# Sequence changes in a nanobody designed against a putative quinol monooxygenase

Target, a putative quinol monooxygenase from Halomonas: MIYVVATSIAKEGFQDLYRESLISLVTPTRKEKGCLLYDLHQDKENASHFIFYEIWDNQSSLDKHSISEHLLAHQERTKEWLVSNDIYILDRIA

Starting nanobody, numbered sequentially along its chain: QVQLVESGGGLVQAEGSLRLSCLVSGDYFSISSLGWYRQAPGKQREFVARISGLGNTNYADSVRGRFTISKDNSKKTLYLQMGSLQPEDTAVYYCRLRMYREYWGQGTQVTVSS

The predicted pose of the binder on its target:
């Protein structure tokens, strides 16, 4: 099991566009083999701050996600809309 | 499309200082987590320091207070200022950019003599 927390902060003026692009990832990603959880969240106190909770069955599935057409298209579309995009790849220890 | 090139390594006397640089080509430098790792002969690669896309820093306990990570987004360059160097800091130092994939440099040798 591979656990991922993917955080991002959109630049001022881009939060709605960025949100729509993130939402467009959800259905295609949930259809990927090995995607066990893929849930998008918006920070209640900062509307530009978004977090994905993800669970992948193994590293190979996460690697395939990292080069998927929908993710790569999203990254290219949004690369100038972001303040930050910090990805944490985690082991669950408790 | 992301390439990282370390520089600034060399031979330095114990208690000395050294500054490493990592030039990153391609997109995503300013928004991504960047870090320094090191590998001594016969050991696994270990975490040294990290700076998030927001600029938050974290250090391994063994270097806290002696090393400082920083970056210059306009130059797409990651830095590691190393002070109070000791022989156990001898290693090949690697820079890393993290997306879902990780991108690594080829490394730069740091050798600390007693």
């Amino acid at each position: 099991m591979i656990y991922v927390v993917a955080t991002s902060i959109a630049k001022e003026g881009f939060q709605d566009l960025y949100r729509e692009s993130l939402i467009s990832l959800v259905t295609p990603t949930r259809k990927e083999k090995g995607c066990l959880l893929y849930d998008l969240h918006q920070d209640k106190e900062n509307a530009s701050h978004f977090i994905f909770y993800e669970i992948w069955d193994n590293q190979s599935s996460l690697d395939k996600h990292s080069i998927s057409e929908h993710l790569l298209a999203h990254q290219e579309r949004t690369k100038e809309w972001l303040v930050s995009n910090d990805i944490y790849i985690l082991d669950r220890i408790a | 499309q992301v390439q990282l090139v370390e520089s600034g390594g060399g031979l330095v006397q114990a208690e000395g200082s050294l500054r490493l640089s990592c030039l990153v080509s391609g997109d995503y430098f300013s928004i991504s987590s960047l870090g320094w790792y090191r590998q001594a002969p016969g050991k696994q690669r270990e975490f040294v320091a990290r700076i998030s896309g927001l600029g938050n820093t974290n250090y391994a306990d063994s270097v806290r207070g002696r090393f400082t990570i920083s970056k210059d987004n306009s130059k797409k360059t990651l830095y590691l200022q190393m002070g109070s160097l000791q022989p156990e800091d001898t290693a090949v130092y690697y820079c890393r950019l993290r997306m879902y994939r990780e991108y690594w440099g080829q490394g730069t040798q740091v050798t600390v003599s007693s």

All structures and effects on binding described here are computed rather than measured.

## 1. Positions 27 and 52

The first mutant has serine in place of the binder's Asp27 and glutamine in place of Ser52. In CDR1, Asp27 forms a salt bridge with target Lys79, close to the like-charged Glu76; in CDR2, Ser52 grazes target Asp86.

The model suggests that affinity falls below the baseline, here the starting design. Gln52 packs on Asp86 and hydrogen-bonds to target Tyr88, but Ser27 makes no steady contact. The lost salt bridge may outweigh the gains.

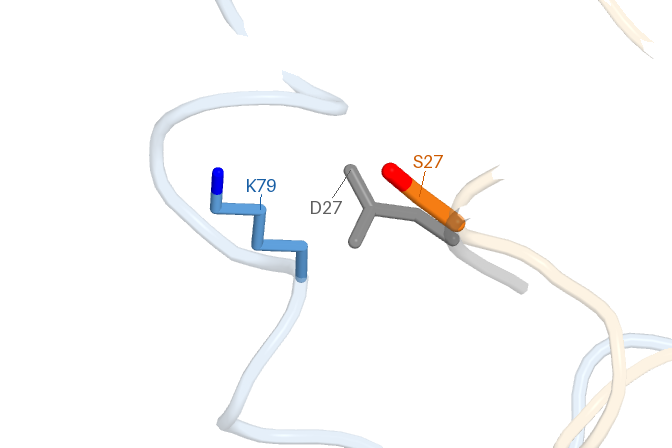
Serine in place of Asp27 near target Lys79, with the old side chain gray, the new one orange and the target blue. Here and below, any dashes link polar atoms that lie close in one sampled model; the text counts only contacts that most of the models share.

## 2. Position 100

Methionine goes in place of Tyr100, a CDR3 residue that hydrogen-bonds to target Glu54 and packs on it and on Leu62, His65, Ser66, Leu71 and Ile87.

The predicted result is much weaker binding, with no reliable pose. A flexible chain probably cannot fill this largely hydrophobic site as a broad ring does.

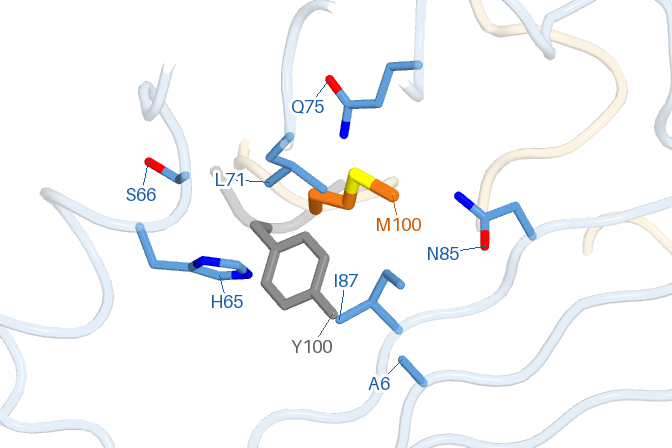
Methionine in place of Tyr100, laid onto the earlier pose, near target His65, Leu71 and Ile87.

## 3. Positions 52 and 100

This mutant has glycine in place of Ser52, which brushes target Asp86, and phenylalanine in place of the extensively packed Tyr100.

It is predicted to bind far worse, and its placement is uncertain. Either the missing tyrosine hydroxyl or a looser CDR2 could be responsible.

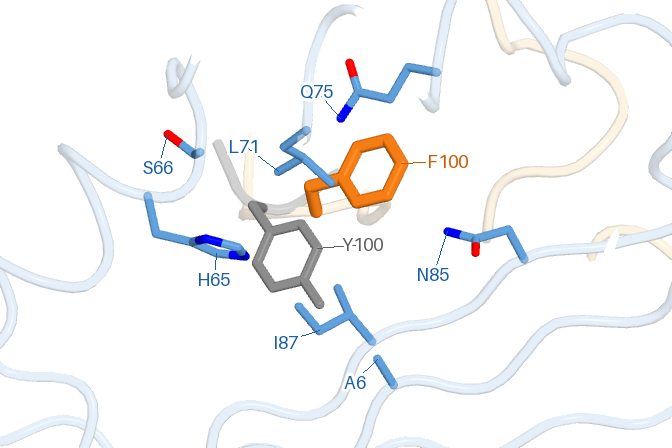
Phenylalanine in place of Tyr100, near target His65, Leu71 and Ile87.

## 4. Positions 33 and 53

Asparagine goes in place of both Ser33 and Gly53, each of which has a backbone hydrogen bond to target Asp86.

Of the two designs, the baseline is by far the better predicted binder. The mutant finds no dependable pose, perhaps because larger side chains crowd this close approach to the target strand.

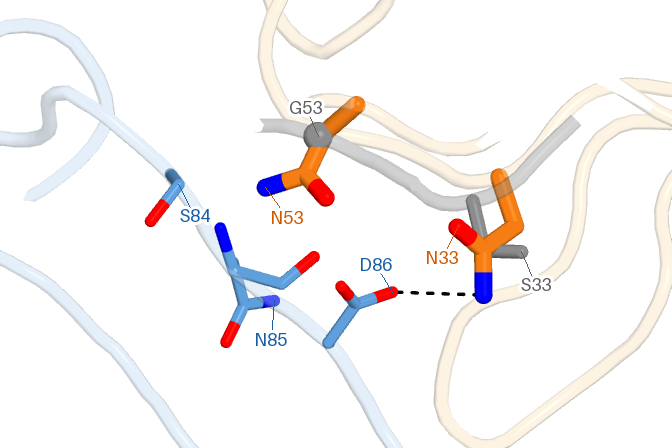
Asparagine in place of Ser33 and Gly53, near target Ser84, Asn85 and Asp86.

## 5. Positions 27 and 31

The changes are proline in place of Asp27, the partner of target Lys79, and phenylalanine in place of Ile31. This CDR1 isoleucine packs along target Leu82, Val83, Ser84 and Asn85, pairing backbone to backbone with Asn85.

One would expect the mutant to bind much more weakly. It docks differently: Pro27 only skims target Gln59, and Phe31 sits on Leu62, Ser66, Leu71 and Ile87. The new ring apparently takes over the site Tyr100 occupied.

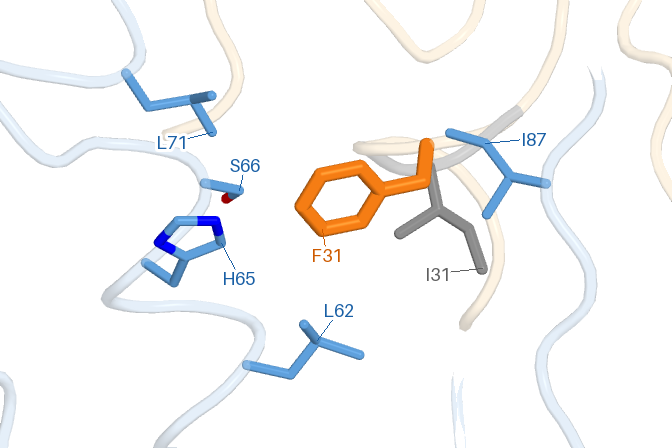
Phenylalanine in place of Ile31, with the old binder laid onto the new pose, near target Leu62, Leu71 and Ile87.

## 6. Position 27

Alanine in place of Asp27 removes the carboxylate that pairs with target Lys79.

Versus the baseline, this mutant is probably a far weaker binder, and it has no credible pose. The isolated change suggests that the salt bridge is worth more than any relief of repulsion from target Glu76.

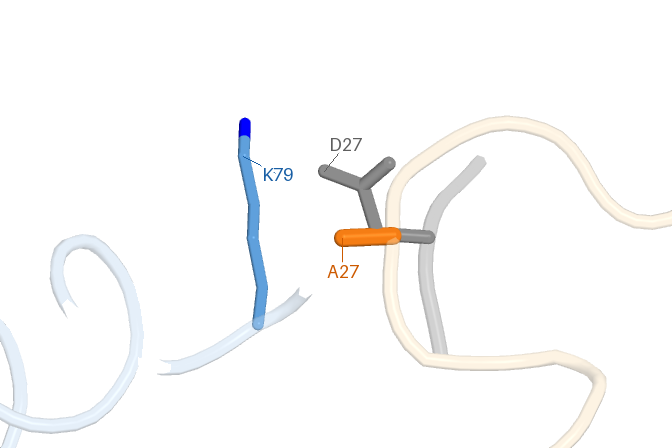
Alanine in place of Asp27, near target Lys79.

## 7. Positions 27 and 28

This mutant has glutamate in place of Asp27 and arginine in place of Tyr28; both original residues rest on target Lys79.

The model suggests lower affinity. Glu27 keeps the salt bridge, while Arg28 leaves Lys79 and hydrogen-bonds to target Asn85. The binder also loses Ser33's bond to Asp86 and Arg101's packing on Ser66. Arginine may suit the lysine's surroundings less than a ring does, though the longer acid could also contribute.

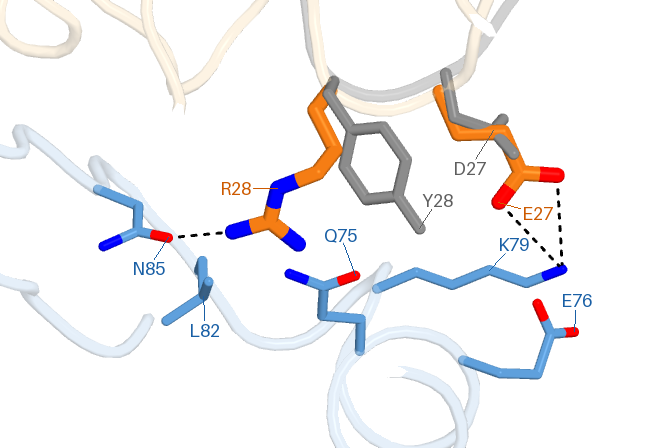
Glutamate in place of Asp27 and arginine in place of Tyr28, near target Glu76, Lys79 and Asn85.

## 8. Positions 31 and 100

Tyrosine goes in place of Ile31, which lies along the target from Leu82 to Asn85, and phenylalanine in place of Tyr100, which hydrogen-bonds to target Glu54.

The pair produces far weaker predicted binding and no settled pose. Bulk at position 31 may disrupt the backbone pairing, but phenylalanine's share of the loss is again unknown.

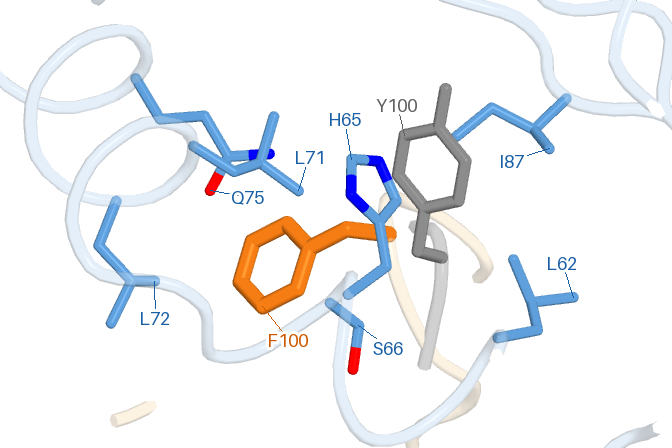
Phenylalanine in place of Tyr100, near target Leu62, Leu71 and Ile87.

## 9. Position 52

Lysine goes in place of Ser52, at the fringe of target Asp86.

The mutant is predicted to bind worse. Lys52 packs on and hydrogen-bonds to target Tyr88 but forms no salt bridge with Asp86, and the binder's Ser33 loses its bond to that aspartate. The cost may come from partly burying an unpaired charge.

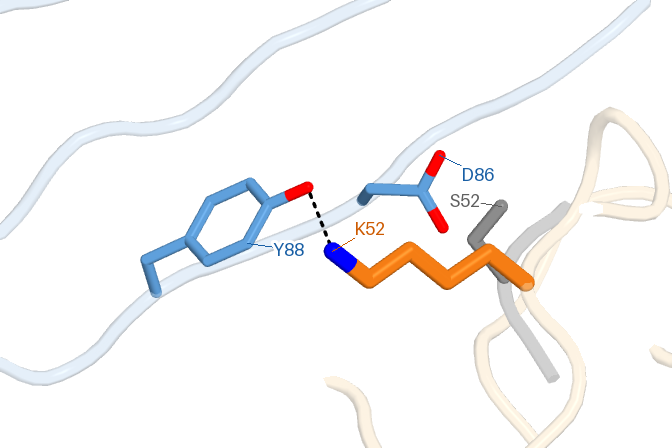
Lysine in place of Ser52, near target Asp86 and Tyr88.

## 10. Positions 33 and 53

Histidine in place of Ser33 and tyrosine in place of Gly53 put rings where the binder hydrogen-bonds to target Asp86.

The baseline is much the better of the two in the prediction, which cannot place the mutant with confidence. As with the asparagines, crowding is a plausible cause.

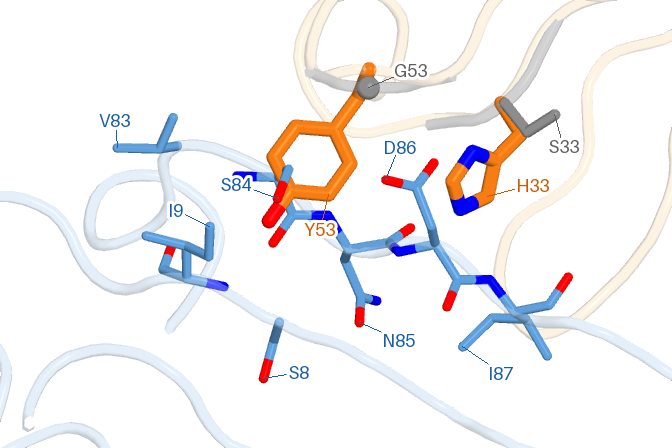
Histidine in place of Ser33 and tyrosine in place of Gly53, laid onto the earlier pose, near target Ile9, Ser84 and Asp86.

## 11. Positions 33 and 100

Aspartate goes in place of both Ser33, bonded to target Asp86, and Tyr100, packed on target Leu62, Leu71 and Ile87.

One would expect far weaker binding, and no reliable pose emerges. Both changes bring negative charge toward target acids, Asp86 and Glu54, and the second also strips the ring from a hydrophobic site.

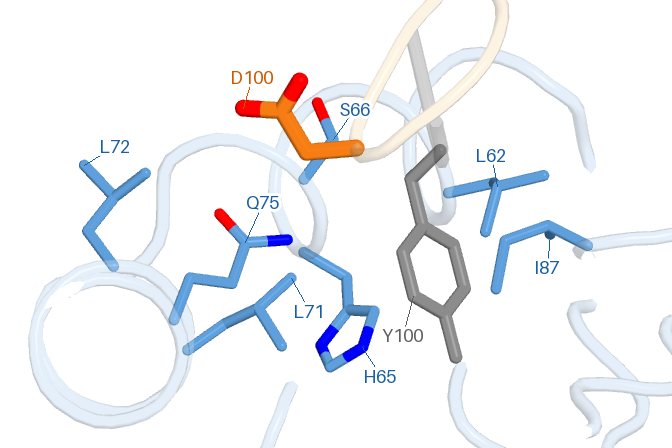
Aspartate in place of Tyr100, laid onto the earlier pose, near target Leu62, Leu71 and Ile87.

## 12. Positions 28 and 52

This mutant has phenylalanine in place of Tyr28, which rests on target Lys79, and methionine in place of Ser52, which hardly reaches target Asp86.

It is probably a stronger binder than the baseline, which it now replaces. Phe28 packs on target Gln75 as well as Lys79, and Met52 on Asp86 and Tyr88. Wider nonpolar contact from either or both seems to outweigh the loss of Ser33's bond to Asp86.

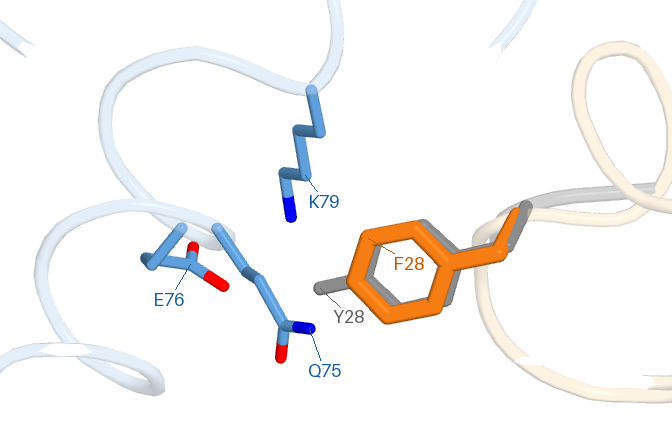
Phenylalanine in place of Tyr28, near target Gln75, Glu76 and Lys79.

## 13. Positions 52 and 53

The changes are aspartate in place of Met52, which covers target Asp86 and Tyr88, and serine in place of Gly53, whose backbone bonds to Asp86.

The model suggests that affinity drops. Ser53 keeps the backbone bond, adds another hydrogen bond to Asp86 and packs on target Ser84, while Ser33 regains its bond. Asp52, however, gives up the packing and sets a like charge beside Asp86, making it the likelier culprit.

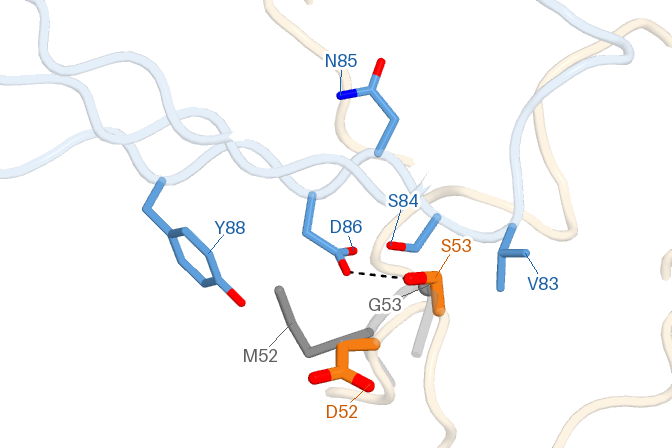
Aspartate in place of Met52 and serine in place of Gly53, near target Ser84, Asp86 and Tyr88.

## 14. Positions 31 and 98

Leucine goes in place of Ile31, paired with target Asn85, and tryptophan in place of CDR3's Arg98, which lightly touches target Ile87 and Ile89.

The computed outcome is much weaker binding, without a trustworthy pose. Leucine's different branching may fit the strand poorly, or tryptophan may be too large.

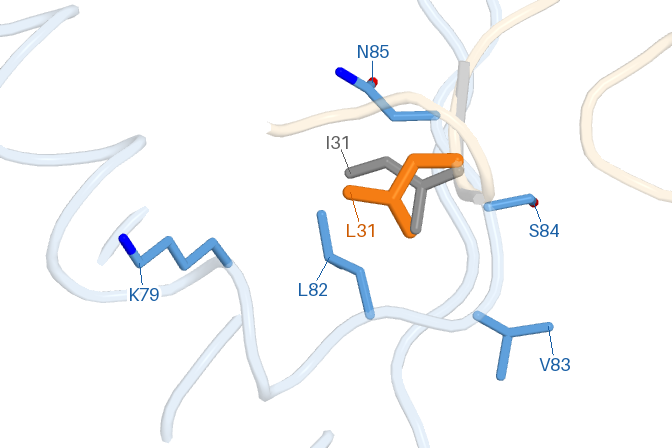
Leucine in place of Ile31, near target Leu82, Val83, Ser84 and Asn85.

## 15. Position 27

Histidine goes in place of Asp27, the acid facing target Lys79.

The mutant is predicted to bind far worse, and its docking is unresolved. Histidine is polar but, like alanine, offers no negative charge, which again points to the salt bridge.

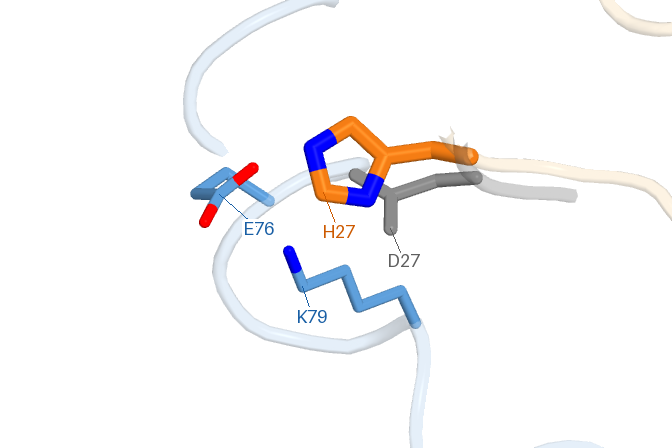
Histidine in place of Asp27, laid onto the earlier pose, near target Glu76 and Lys79.

## 16. Position 53

This mutant has arginine in place of Gly53, whose backbone hydrogen-bonds to target Asp86.

Between mutant and baseline, the prediction strongly favors the baseline, and the mutant has no clear pose. Although its charge complements Asp86, arginine probably lacks room; of the replacements tried here, only little serine preserves a pose.

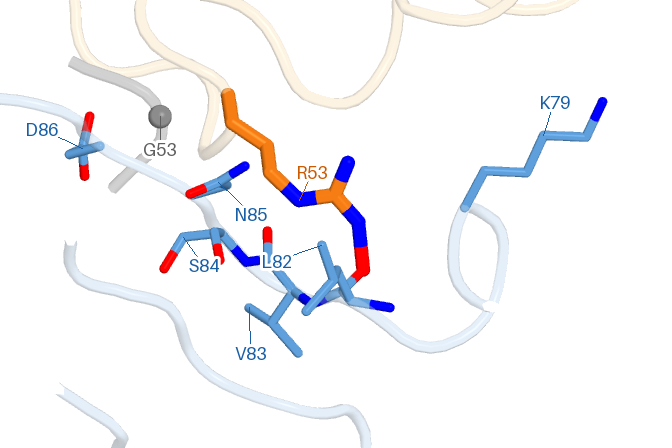
Arginine in place of Gly53, near target Ser84, Asn85 and Asp86.

## 17. Positions 54 and 99

Threonine goes in place of Leu54, which packs on target Ile9 and Ser84, and serine in place of Met99, which packs on target Gln75.

One would expect tighter binding, and this mutant becomes the baseline. Thr54 makes a backbone hydrogen bond to target Asp86, Ser33 recovers its own, and Ser99 just brushes target Ile87. Smaller side chains may let the loops settle closer, though neither change is tested alone.

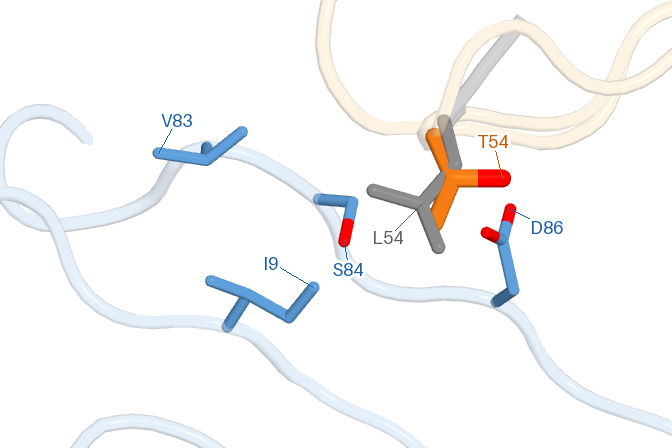
Threonine in place of Leu54, near target Ile9, Ser84 and Asp86.

## 18. Position 101

Glutamine goes in place of Arg101, a CDR3 residue resting on target Ser66.

Versus the baseline, the mutant is probably the stronger binder, and the change is kept. Gln101 hydrogen-bonds to the backbone of Ser66 and to target Gln75. The binder's Tyr100 also moves onto Gln75, leaving target Glu54 and Leu62. The neutral amide, both donor and acceptor, appears to suit these polar groups better than arginine does.

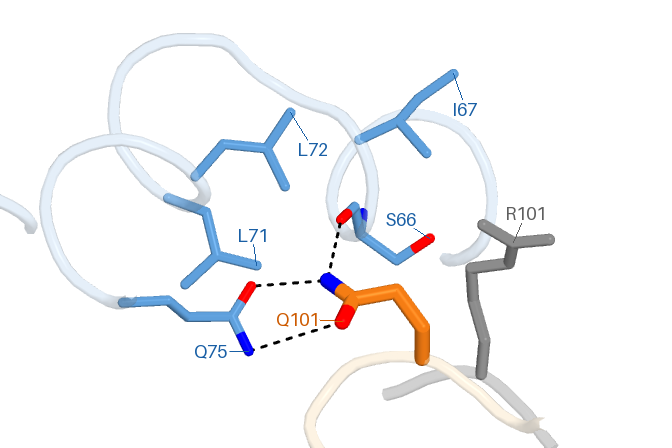
Glutamine in place of Arg101, near target Ser66, Leu71 and Gln75.

## The best design and what the target favors

The best design carries Phe28, Met52, Thr54, Ser99 and Gln101. Its interface is modelled with confidence, and it is predicted to bind far better than the starting nanobody.

Final sequence: QVQLVESGGGLVQAEGSLRLSCLVSGDFFSISSLGWYRQAPGKQREFVARIMGTGNTNYADSVRGRFTISKDNSKKTLYLQMGSLQPEDTAVYYCRLRSYQEYWGQGTQVTVSS

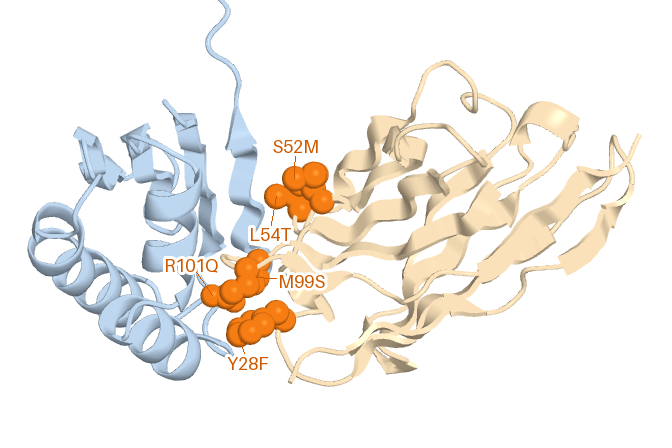
The final complex, with the target pale blue, the binder pale orange and side chains that differ from the start as orange spheres.

In CDR1, the predictions favor aspartate at 27 to pair with target Lys79, an aromatic ring at 28 against target Gln75, and isoleucine at 31 along target Leu82 to Asn85, although position 31 is never varied alone. In CDR2, they favor uncharged methionine at 52 over target Asp86 and Tyr88, with glycine at 53 and threonine at 54 presenting backbone hydrogen bonds to Asp86.

In CDR3, they favor tyrosine at 100, finally packed on target Leu71, Gln75, Asn85 and Ile87; its original bond to Glu54 seems dispensable. Beside it, Arg98 rests on target Ile87, and a neutral amide at 101 links target Ser66 and Gln75.

The predictions argue against removing the acid at 27, placing either charge at 52, adding bulk at 53 (and possibly at 31 or 33), and giving up the ring at 100.